# Side-chain replacements in a nanobody against a Thalassospira nuclease

The target was a nuclease from Thalassospira, possibly a single domain of it: MNKGVRRSNPEEIIHRSVVQYLNCVLPAGVIFFHPANGGVRSKAEGGIFKALGVKAGTPDLVFILPGGRTAFAEIKGPNGSLSKTQKMFRDDALALGCAWVEVRSIDDMKDALTEWGILQ

The binder began as this nanobody, numbered sequentially along the chain like the target: QVKLQQSGGGLVQPGGSLRLSCAASESLESFIMMGWYRQAPGNQRELVATIKLNGGKEYADSVKGRFTISRDNAKNTVYLQMNNLEPGDTAVYYCNLQRPDPDTILEDYWGQGTQVTVSS

This is the structural model for those sequences.
Amino acid sequence: MNKGVRRSNPEEIIHRSVVQYLNCVLPAGVIFFHPANGGVRSKAEGGIFKALGVKAGTPDLVFILPGGRTAFAEIKGPNGSLSKTQKMFRDDALALGCAWVEVRSIDDMKDALTEWGILQ
Amino acid sequence: QVKLQQSGGGLVQPGGSLRLSCAASESLESFIMMGWYRQAPGNQRELVATIKLNGGKEYADSVKGRFTISRDNAKNTVYLQMNNLEPGDTAVYYCNLQRPDPDTILEDYWGQGTQVTVSS
């Protein structure tokens, strides 16, 4: 059933499904967004994005939780692994007291939301 | 395999009321979004109303104030209460339930459709 199933990048498929899940399950008072990091095609473009504050290794999803808590989720496909910049971001965020999770499925996202006290 | 059985519908005079039902063969809590769509002859299928797992409801502008979506988790049934019906509400109405599947793609389940006819 190829027409009813997205067969592009597996990571994108997971990402889109997680976002729809979040839109359906999150209670009021939780904000999330995907930082638009943009594709860098040249050194000039990379310089512009860096000057505007784009940061390498930024996770796919940023959450603002009740109490002003910050959490991050990095979406990965079945065979994906964290890049060096993603690991550095994770370590820095954890040191600041933020939450950080790797998400490969909707169940992973549900487990994270439960751990964060957002879902029962 | 999830089965959706619709009931209700029929012929009604302008200003009348009908309640559509959509009974699922599984717990409604396993779905993240439930909704009603309609399709009039010559038109594309359009969203009428949704209710999300988090309780959020959304209505098409054309039915706000007249239609109410609700659910009864004990009966695994989603309802559409349609009041003050107009000839423009004439269409085949379909219930739709969504949930994630193992491939992280949201899967849609559709009822068989029921005709609603509002005579002029």
């Amino acid at each position: 059933m190829n027409k009813g199933v997205r067969r592009s990048n597996p990571e994108e498929i997971i990402h889109r499904s997680v976002v729809q899940y979040l839109n359906c399950v999150l209670p009021a008072g939780v904000i999330f967004f995907h930082p638009a990091n943009g594709g860098v095609r040249s050194k000039a473009e990379g310089g512009i994005f860096k000057a505007l504050g784009v940061k390498a290794g930024t996770p796919d999803l940023v959450f603002i939780l009740p109490g002003g808590r910050t959490a991050f989720a990095e979406i990965k496909g079945p065979n994906g692994s964290l890049s060096k910049t993603q690991k550095m971001f994770r370590d820095d965020a954890l040191a600041l007291g933020c939450a950080w999770v790797e998400v490969r499925s909707i169940d992973d996202m549900k487990d994270a939301l439960t751990e964060w006290g957002i879902l029962q | 395999q999830v089965k959706l059985q619709q009931s209700g519908g029929g012929l009604v005079q302008p200003g009348g009321s009908l309640r559509l039902s959509c009974a699922a063969s599984e717990s409604l809590e396993s779905f993240i979004m439930m909704g009603w769509y309609r399709q009039a002859p010559g038109n594309q299928r359009e969203l009428v109303a949704t209710i999300k797992l988090n309780g959020g409801k959304e209505y098409a502008d054309s039915v706000k104030g007249r239609f109410t979506i609700s659910r009864d988790n004990a009966k695994n049934t989603v309802y559409l209460q349609m009041n003050n019906l107009e000839p423009g509400d004439t269409a085949v109405y379909y219930c739709n339930l969504q949930r994630p599947d193992p491939d992280t793609i949201l899967e849609d389940y559709w009822g068989q459709g029921t005709q609603v006819t509002v005579s002029s």

Every structure and effect described here came from a computer model's assessment of the interface, and none was measured.

## Round 1: Leu106→Pro

We begin in the binder's CDR3, where Leu106→Pro was predicted to be deleterious. The leucine had rested against the target's Gln20, and with proline the model could no longer place the nanobody reliably. Proline restricts the backbone and lacks an amide hydrogen, so it may have disturbed the loop's shape. The starting design remained the baseline.

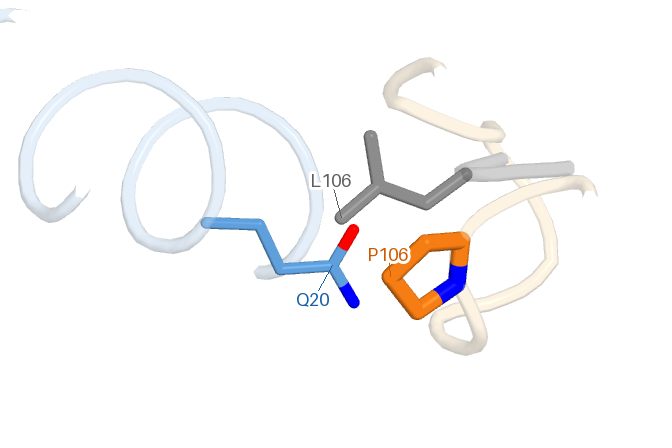
Leu106→Pro beside the target's Gln20, with the old side chain in gray, the new one in orange and target residues in blue. Throughout, dashed lines are the polar contacts of just the one model drawn; a bond that most other predictions lack is treated as absent in the text.

## Round 2: Ile32→Leu + Pro100→Phe

With Ile32→Leu + Pro100→Phe, the modelled interface improved. In CDR1, Leu32 kept the isoleucine's contacts with the target's Tyr21 and Cys24 but let go of Val25. In CDR3, Pro100 had touched only the target's Ile106, whereas Phe100 also reached Ser17, Gln20 and Tyr21, all on one face of a helix.

Elsewhere, the binder's Thr104 gained packing and a hydrogen bond with the target's Ile106, while its Met33 and Leu106 lost their packing. A broad ring covering the helix is an appealing explanation, but the two replacements came together and must share the credit. Both entered the baseline.

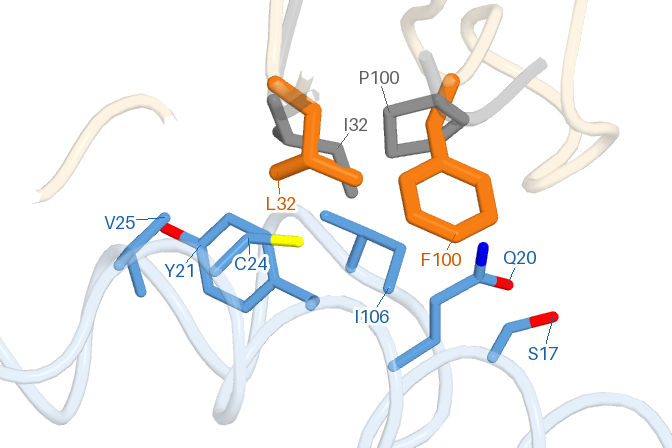
Ile32→Leu + Pro100→Phe, with the target's Ser17, Gln20, Tyr21, Cys24, Val25 and Ile106.

## Round 3: Asn54→Arg

Next came CDR2, where Asn54→Arg was predicted to bind far worse. Look at what the asparagine had been doing. Its side chain hydrogen-bonded to the target backbone at Asn23, Cys24 and Leu26, where the helix runs out into a loop. It also paired its own backbone with that of Cys24 and packed against Cys24 and Val25.

A short amide suits the exposed backbone groups at a helix end. Arginine can donate hydrogen bonds too, but it was probably too long for this geometry, and no dependable complex emerged. Asn54 stayed.

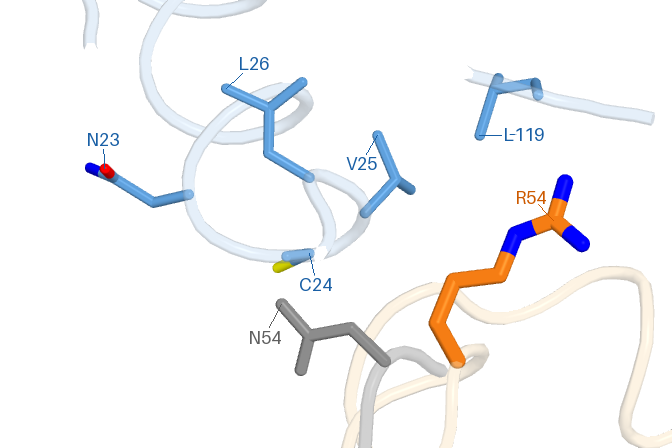
Asn54→Arg near the target's Asn23, Cys24, Val25 and Leu26.

## Round 4: Thr104→Trp

Thr104→Trp, in CDR3, made the nanobody more likely to bind, by the model. The threonine had engaged only the target's Ile106. Tryptophan spread across Ile14, Ser17, Val18 and Tyr21 on one side and Ser105, Ile106 and Met109 on the other. Its ring NH bonded to the backbone of the target's Arg104, and its own backbone bonded to Ser17.

The likely lesson is that this largely hydrophobic site had room for a big ring with a hydrogen-bond donor. The binder's Leu53 and Pro102 also gained backbone hydrogen bonds, to the target's Cys24 and Ile106 respectively, although Phe100 lost touch with the latter. Trp104 was carried forward.

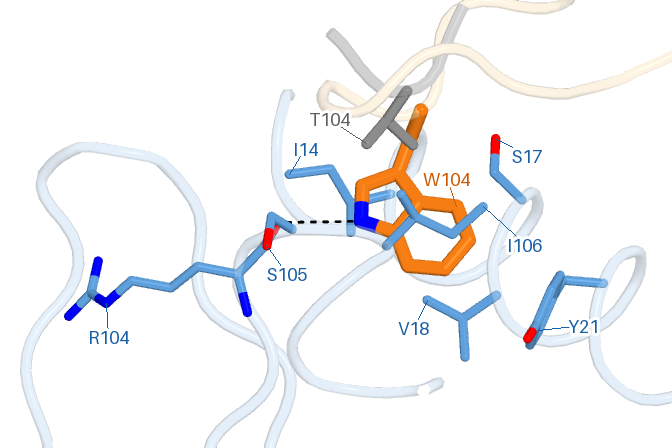
Thr104→Trp among the target's Ile14, Ser17, Val18, Tyr21, Arg104, Ser105 and Ile106.

## Round 5: Ile105→Leu + Glu107→Asp

The modelled interface deteriorated sharply with Ile105→Leu + Glu107→Asp. Neither CDR3 residue had held a stable contact in the baseline, and afterwards Asp107 merely grazed the target's Lys3.

The changes appeared elsewhere. The binder's Asn54 lost its bond to the target's Asn23, Pro102 lost its backbone bond to the target's Ile106, and Phe100 traded Gln20 for that isoleucine. One or both replacements may have altered how the loop presented its other residues. The pair was dropped.

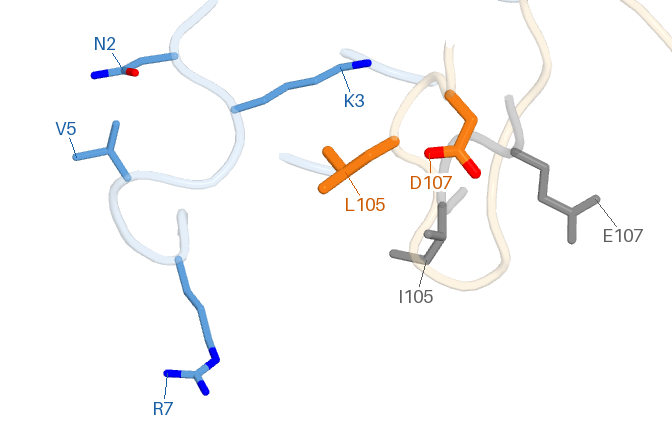
Ile105→Leu + Glu107→Asp, with the target's Asn2, Lys3, Val5 and Arg7.

## Round 6: Phe100→Asn

Phe100→Asn was predicted to be strongly deleterious. The phenylalanine had lain across the target's Ser17, Gln20 and Tyr21, and without it the model found no convincing binding position. A small polar amide presumably could not supply the same nonpolar surface. Because this replacement came alone, it gave direct evidence that position 100 mattered, and the baseline kept Phe100.

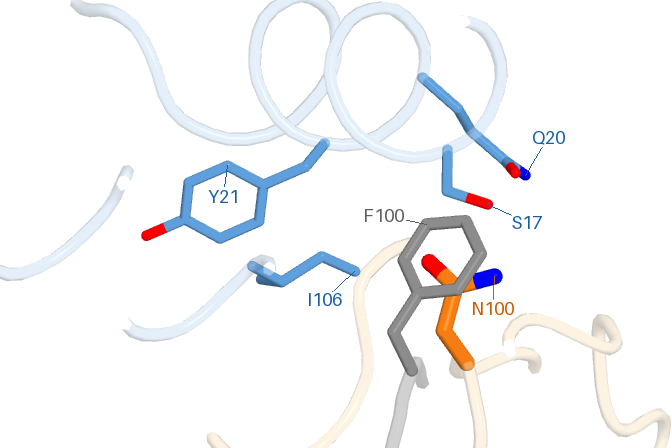
Phe100→Asn facing the target's Ser17, Gln20, Tyr21 and Ile106.

## Round 7: Leu53→Phe + Ile105→Met

By the model, Leu53→Phe + Ile105→Met left the nanobody much less likely to bind. In CDR2, Leu53 had packed against the target's Val25 and made a backbone bond with Cys24, while Ile105 in CDR3 had no lasting partner. The variant's placement was too uncertain to read contacts from. A rigid ring next to Asn54 might have crowded the helix end, but the methionine could also have been responsible. Neither was kept.

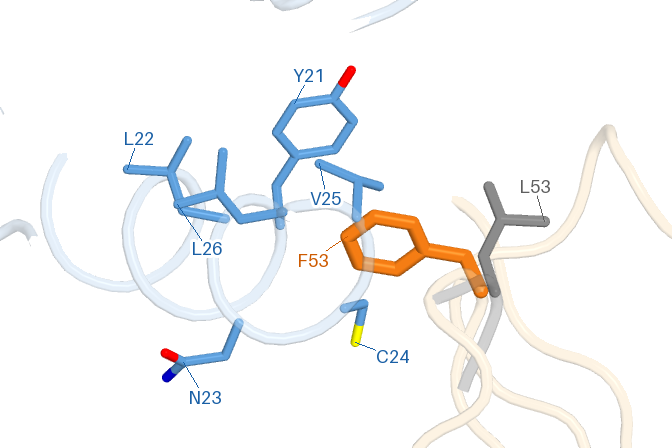
Leu53→Phe laid onto the earlier design's pose, beside the target's Tyr21 through Leu26.

## Round 8: Leu106→Ile

The binder's Leu106→Ile was predicted to bind much worse. Both side chains only brushed the target's Gln20, and the one contact lost was between the binder's Trp104 and the target's Met109. That hardly explains so large an effect. Isoleucine branches closer to the backbone, so, like proline earlier, it may have changed the shape of CDR3. The leucine was retained.

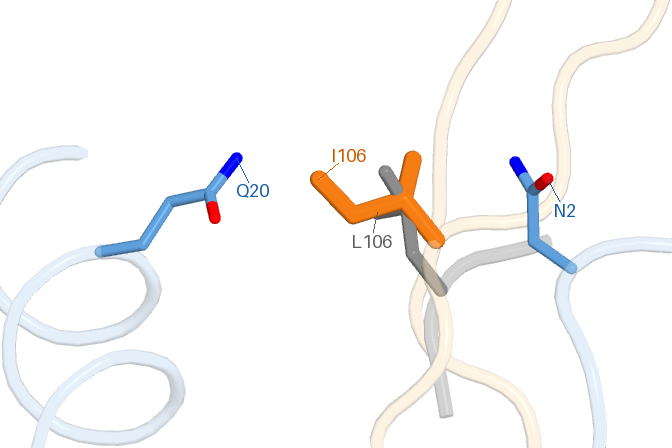
The binder's Leu106→Ile, with the target's Asn2 and Gln20.

## Round 9: Leu32→Ile + Leu53→Ile + Asp101→Ser

Together, Leu32→Ile + Leu53→Ile + Asp101→Ser were predicted to be beneficial. By this point Leu32 had been touching only the target's Cys24, and restoring the original isoleucine brought Tyr21 back into reach. Ile53 kept the packing on Val25 but lacked the leucine's backbone bond to Cys24. Ser101, like the aspartate before it, made only glancing contact with the target's Ile106.

The added packing against Tyr21 was a plausible source of the gain, though this round could not separate the replacements. All three joined the baseline.

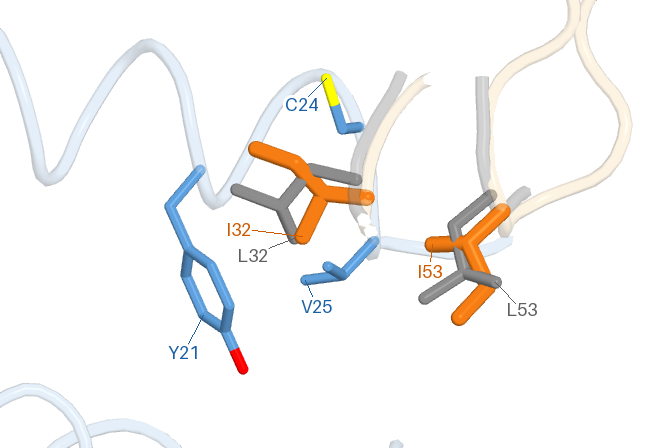
Leu32→Ile + Leu53→Ile against the target's Tyr21, Cys24 and Val25.

## Round 10: Ile53→Leu

Reversing one of those replacements, Ile53→Leu, was predicted to be neutral. Both residues packed against the target's Val25, and leucine recovered the backbone bond to Cys24 without a clear benefit. So an extra hydrogen bond in a model need not mean a better design. Either aliphatic side chain seemed adequate, and Ile53 remained.

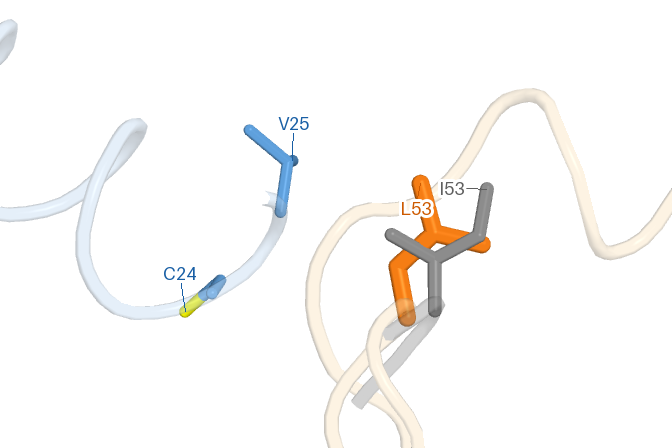
Ile53→Leu next to the target's Cys24 and Val25.

## Round 11: Asn54→Trp + Phe100→Tyr + Leu106→Ile

Asn54→Trp + Phe100→Tyr + Leu106→Ile caused the modelled interface to deteriorate severely. No trustworthy arrangement of the two proteins remained. Tryptophan removed the amide that had bonded to the target's helix end, tyrosine added a hydroxyl to the ring that had covered Ser17, Gln20 and Tyr21, and isoleucine at binder position 106 had already fared badly alone. We therefore cannot judge tyrosine from this round. The baseline stood.

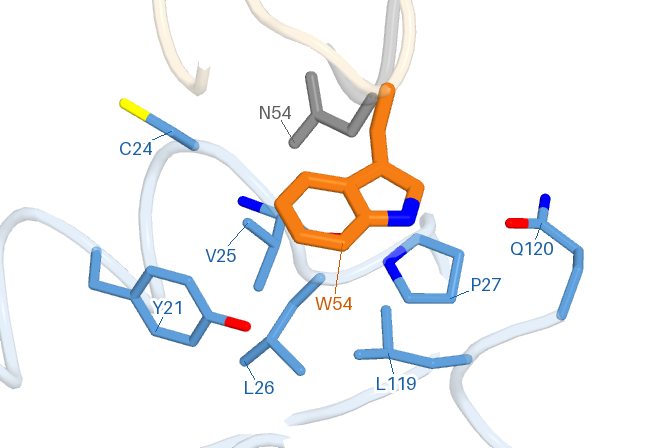
Asn54→Trp laid onto the earlier design's pose, near the target's Tyr21, Cys24, Val25, Leu26 and Pro27.

## Round 12: Asn54→Phe

On its own, Asn54→Phe made binding far less likely, by the model. A phenyl ring cannot reproduce the asparagine's side-chain bonds to the backbone of the target's Asn23, Cys24 and Leu26, and the variant had no well-defined docking position. Taken with arginine and tryptophan, this suggested that the site needed a side chain both compact and polar. Asn54 was kept.

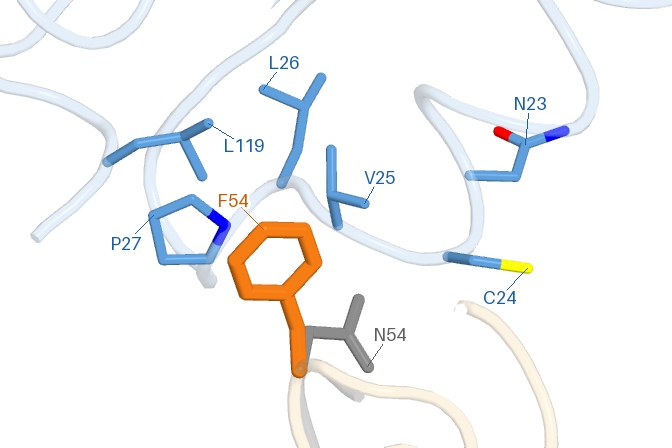
Asn54→Phe laid onto the earlier design's pose, beside the target's Asn23 through Pro27.

## Round 13: Phe100→His + Trp104→His + Leu106→Gly

The CDR3 combination Phe100→His + Trp104→His + Leu106→Gly was predicted to be highly deleterious. The model could not settle on a complex. Histidine is smaller and more polar than the rings it replaced, which had covered the target's helix from Ile14 to Tyr21. Glycine removed a side chain that lightly touched Gln20 and probably loosened the loop. Any of these could have contributed, and none was adopted.

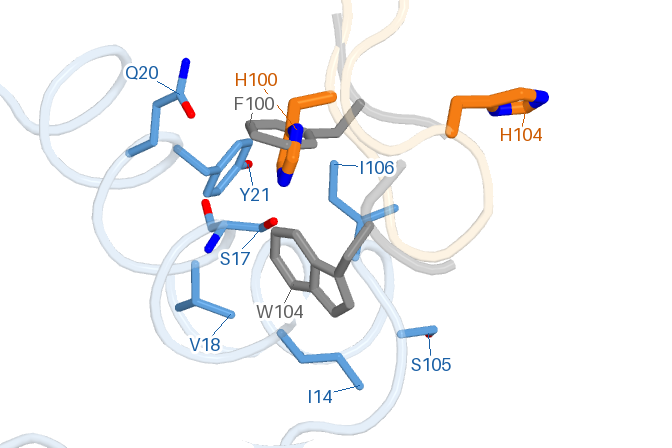
Trp104→His + Phe100→His laid onto the earlier design's pose, with the target's Ile14, Ser17, Val18, Gln20, Tyr21, Ser105 and Ile106.

## Round 14: Ile53→Thr + Phe100→Trp

With Ile53→Thr + Phe100→Trp, the nanobody was predicted to bind far worse. Threonine put a hydroxyl where isoleucine had packed on the target's Val25, and tryptophan enlarged the ring that had sat on Ser17, Gln20 and Tyr21. With no reliable structure to inspect, lost hydrophobic packing and excess bulk both remained possible causes. The baseline did not change.

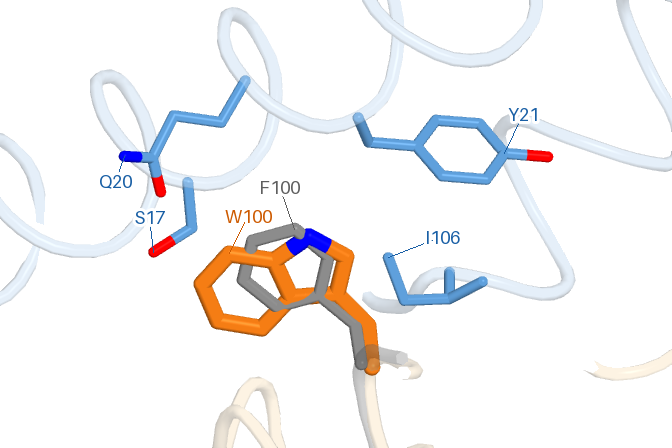
Phe100→Trp by the target's Ser17, Gln20, Tyr21 and Ile106.

## Round 15: Phe100→Trp + Trp104→Ser + Leu106→Phe

The modelled interface deteriorated greatly under Phe100→Trp + Trp104→Ser + Leu106→Phe. Here we could follow the contacts. Trp100 held the target's Ser17 and Tyr21 and reached its Ile106, but gave up Gln20. Ser104 bonded to the backbone of the target's Ile106 and kept none of the tryptophan's broad packing. The binder's Phe106 found no consistent partner, and Pro102 lost its backbone bond.

Emptying the tryptophan's site was the most visible loss, though it was not tested alone. Evidently a tryptophan at position 100 did not make up for the other changes, and the variant was set aside.

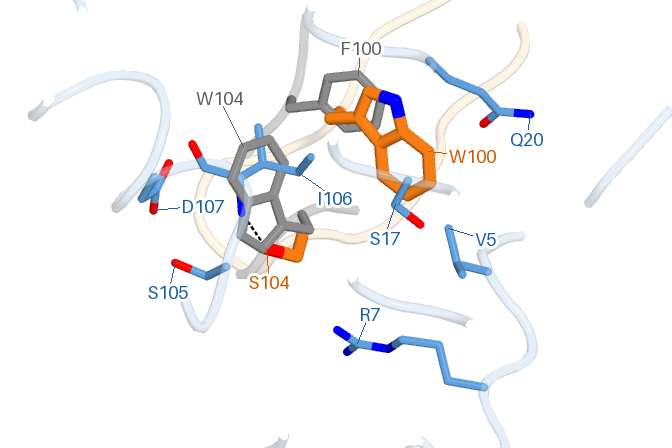
Trp104→Ser + Phe100→Trp, with the target's Ser17, Gln20, Ser105, Ile106 and Asp107.

## Round 16: Ser101→Asp

Ser101→Asp left the modelled interface about as good as before. Either CDR3 residue only skimmed the target's Ile106, so the charge seemed to matter little, and Ser101 stayed. Since the separate reversals at binder positions 53 and 101 were both neutral, Ile32 became the likeliest source of the gain in round 9, although it was never isolated.

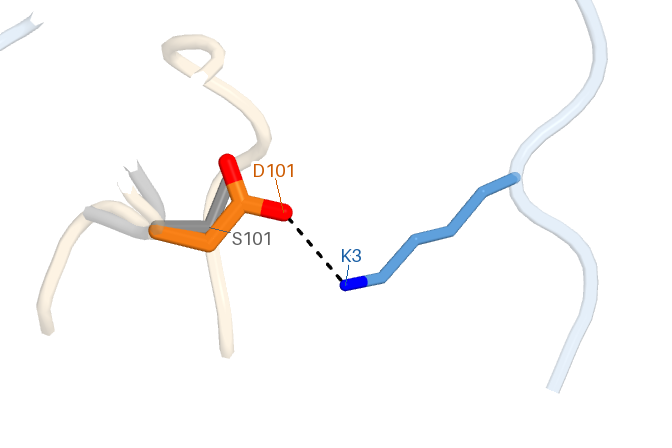
Ser101→Asp, shown with the target's Lys3.

## Round 17: Asn54→Trp + Phe100→Trp + Ser101→Tyr

Asn54→Trp + Phe100→Trp + Ser101→Tyr was predicted to bind much worse. Large rings replaced the amide at the target's helix end, the phenylalanine on the helix face and a serine at the edge of the interface. The model produced no credible placement. Losing Asn54 might have been enough, given the earlier single replacements there, but the shares could not be separated. The baseline was retained.

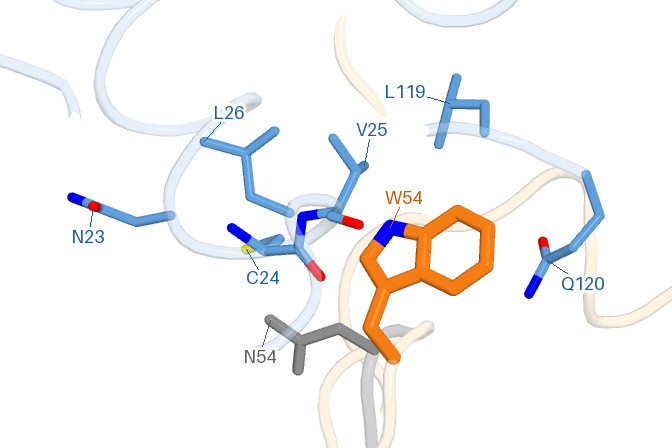
Asn54→Trp laid onto the earlier design's pose, near the target's Asn23, Cys24, Val25 and Leu26.

## What this target wants from a binder

The best design was the baseline from round 9, which differed from the start by Leu53→Ile + Pro100→Phe + Asp101→Ser + Thr104→Trp: QVKLQQSGGGLVQPGGSLRLSCAASESLESFIMMGWYRQAPGNQRELVATIKINGGKEYADSVKGRFTISRDNAKNTVYLQMNNLEPGDTAVYYCNLQRFSPDWILEDYWGQGTQVTVSS

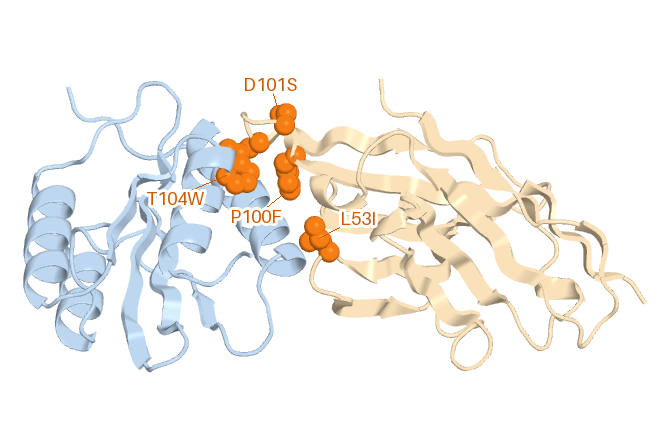
The whole final complex, with the target in pale blue, the binder in pale orange and side chains that differ from the start as orange spheres.

This design was predicted to bind far better than the starting nanobody, though the model was only moderately confident of its interface.

The predictions favored three anchors on the binder. Trp104 supplied a large ring for the site lined by the target's Ile14, Val18, Tyr21, Ile106 and Met109, along with a hydrogen bond to the Arg104 backbone. Phe100 laid a nonpolar ring across Ser17, Gln20 and Tyr21. Asn54 offered a short amide to the backbone at the helix end.

Around those anchors, the model favored aliphatic packing, with Ile32 against the target's Tyr21 and Cys24 and either isoleucine or leucine at binder position 53 against Val25. The binder's Met33 and Lys52 also rested on Cys24, and Pro102 made a backbone bond to the target's Ile106, but these positions were never varied. Position 101 accepted serine or aspartate.

The predictions argued against long or aromatic side chains at binder position 54 and a small polar one at 100. Other rings at 100 and smaller residues in place of Trp104 also fared badly, though only in combinations. Finally, they favored leaving the binder's Ile105, Leu106 and Glu107 alone: these residues made little contact with the target, yet every variant that changed one was predicted to bind worse.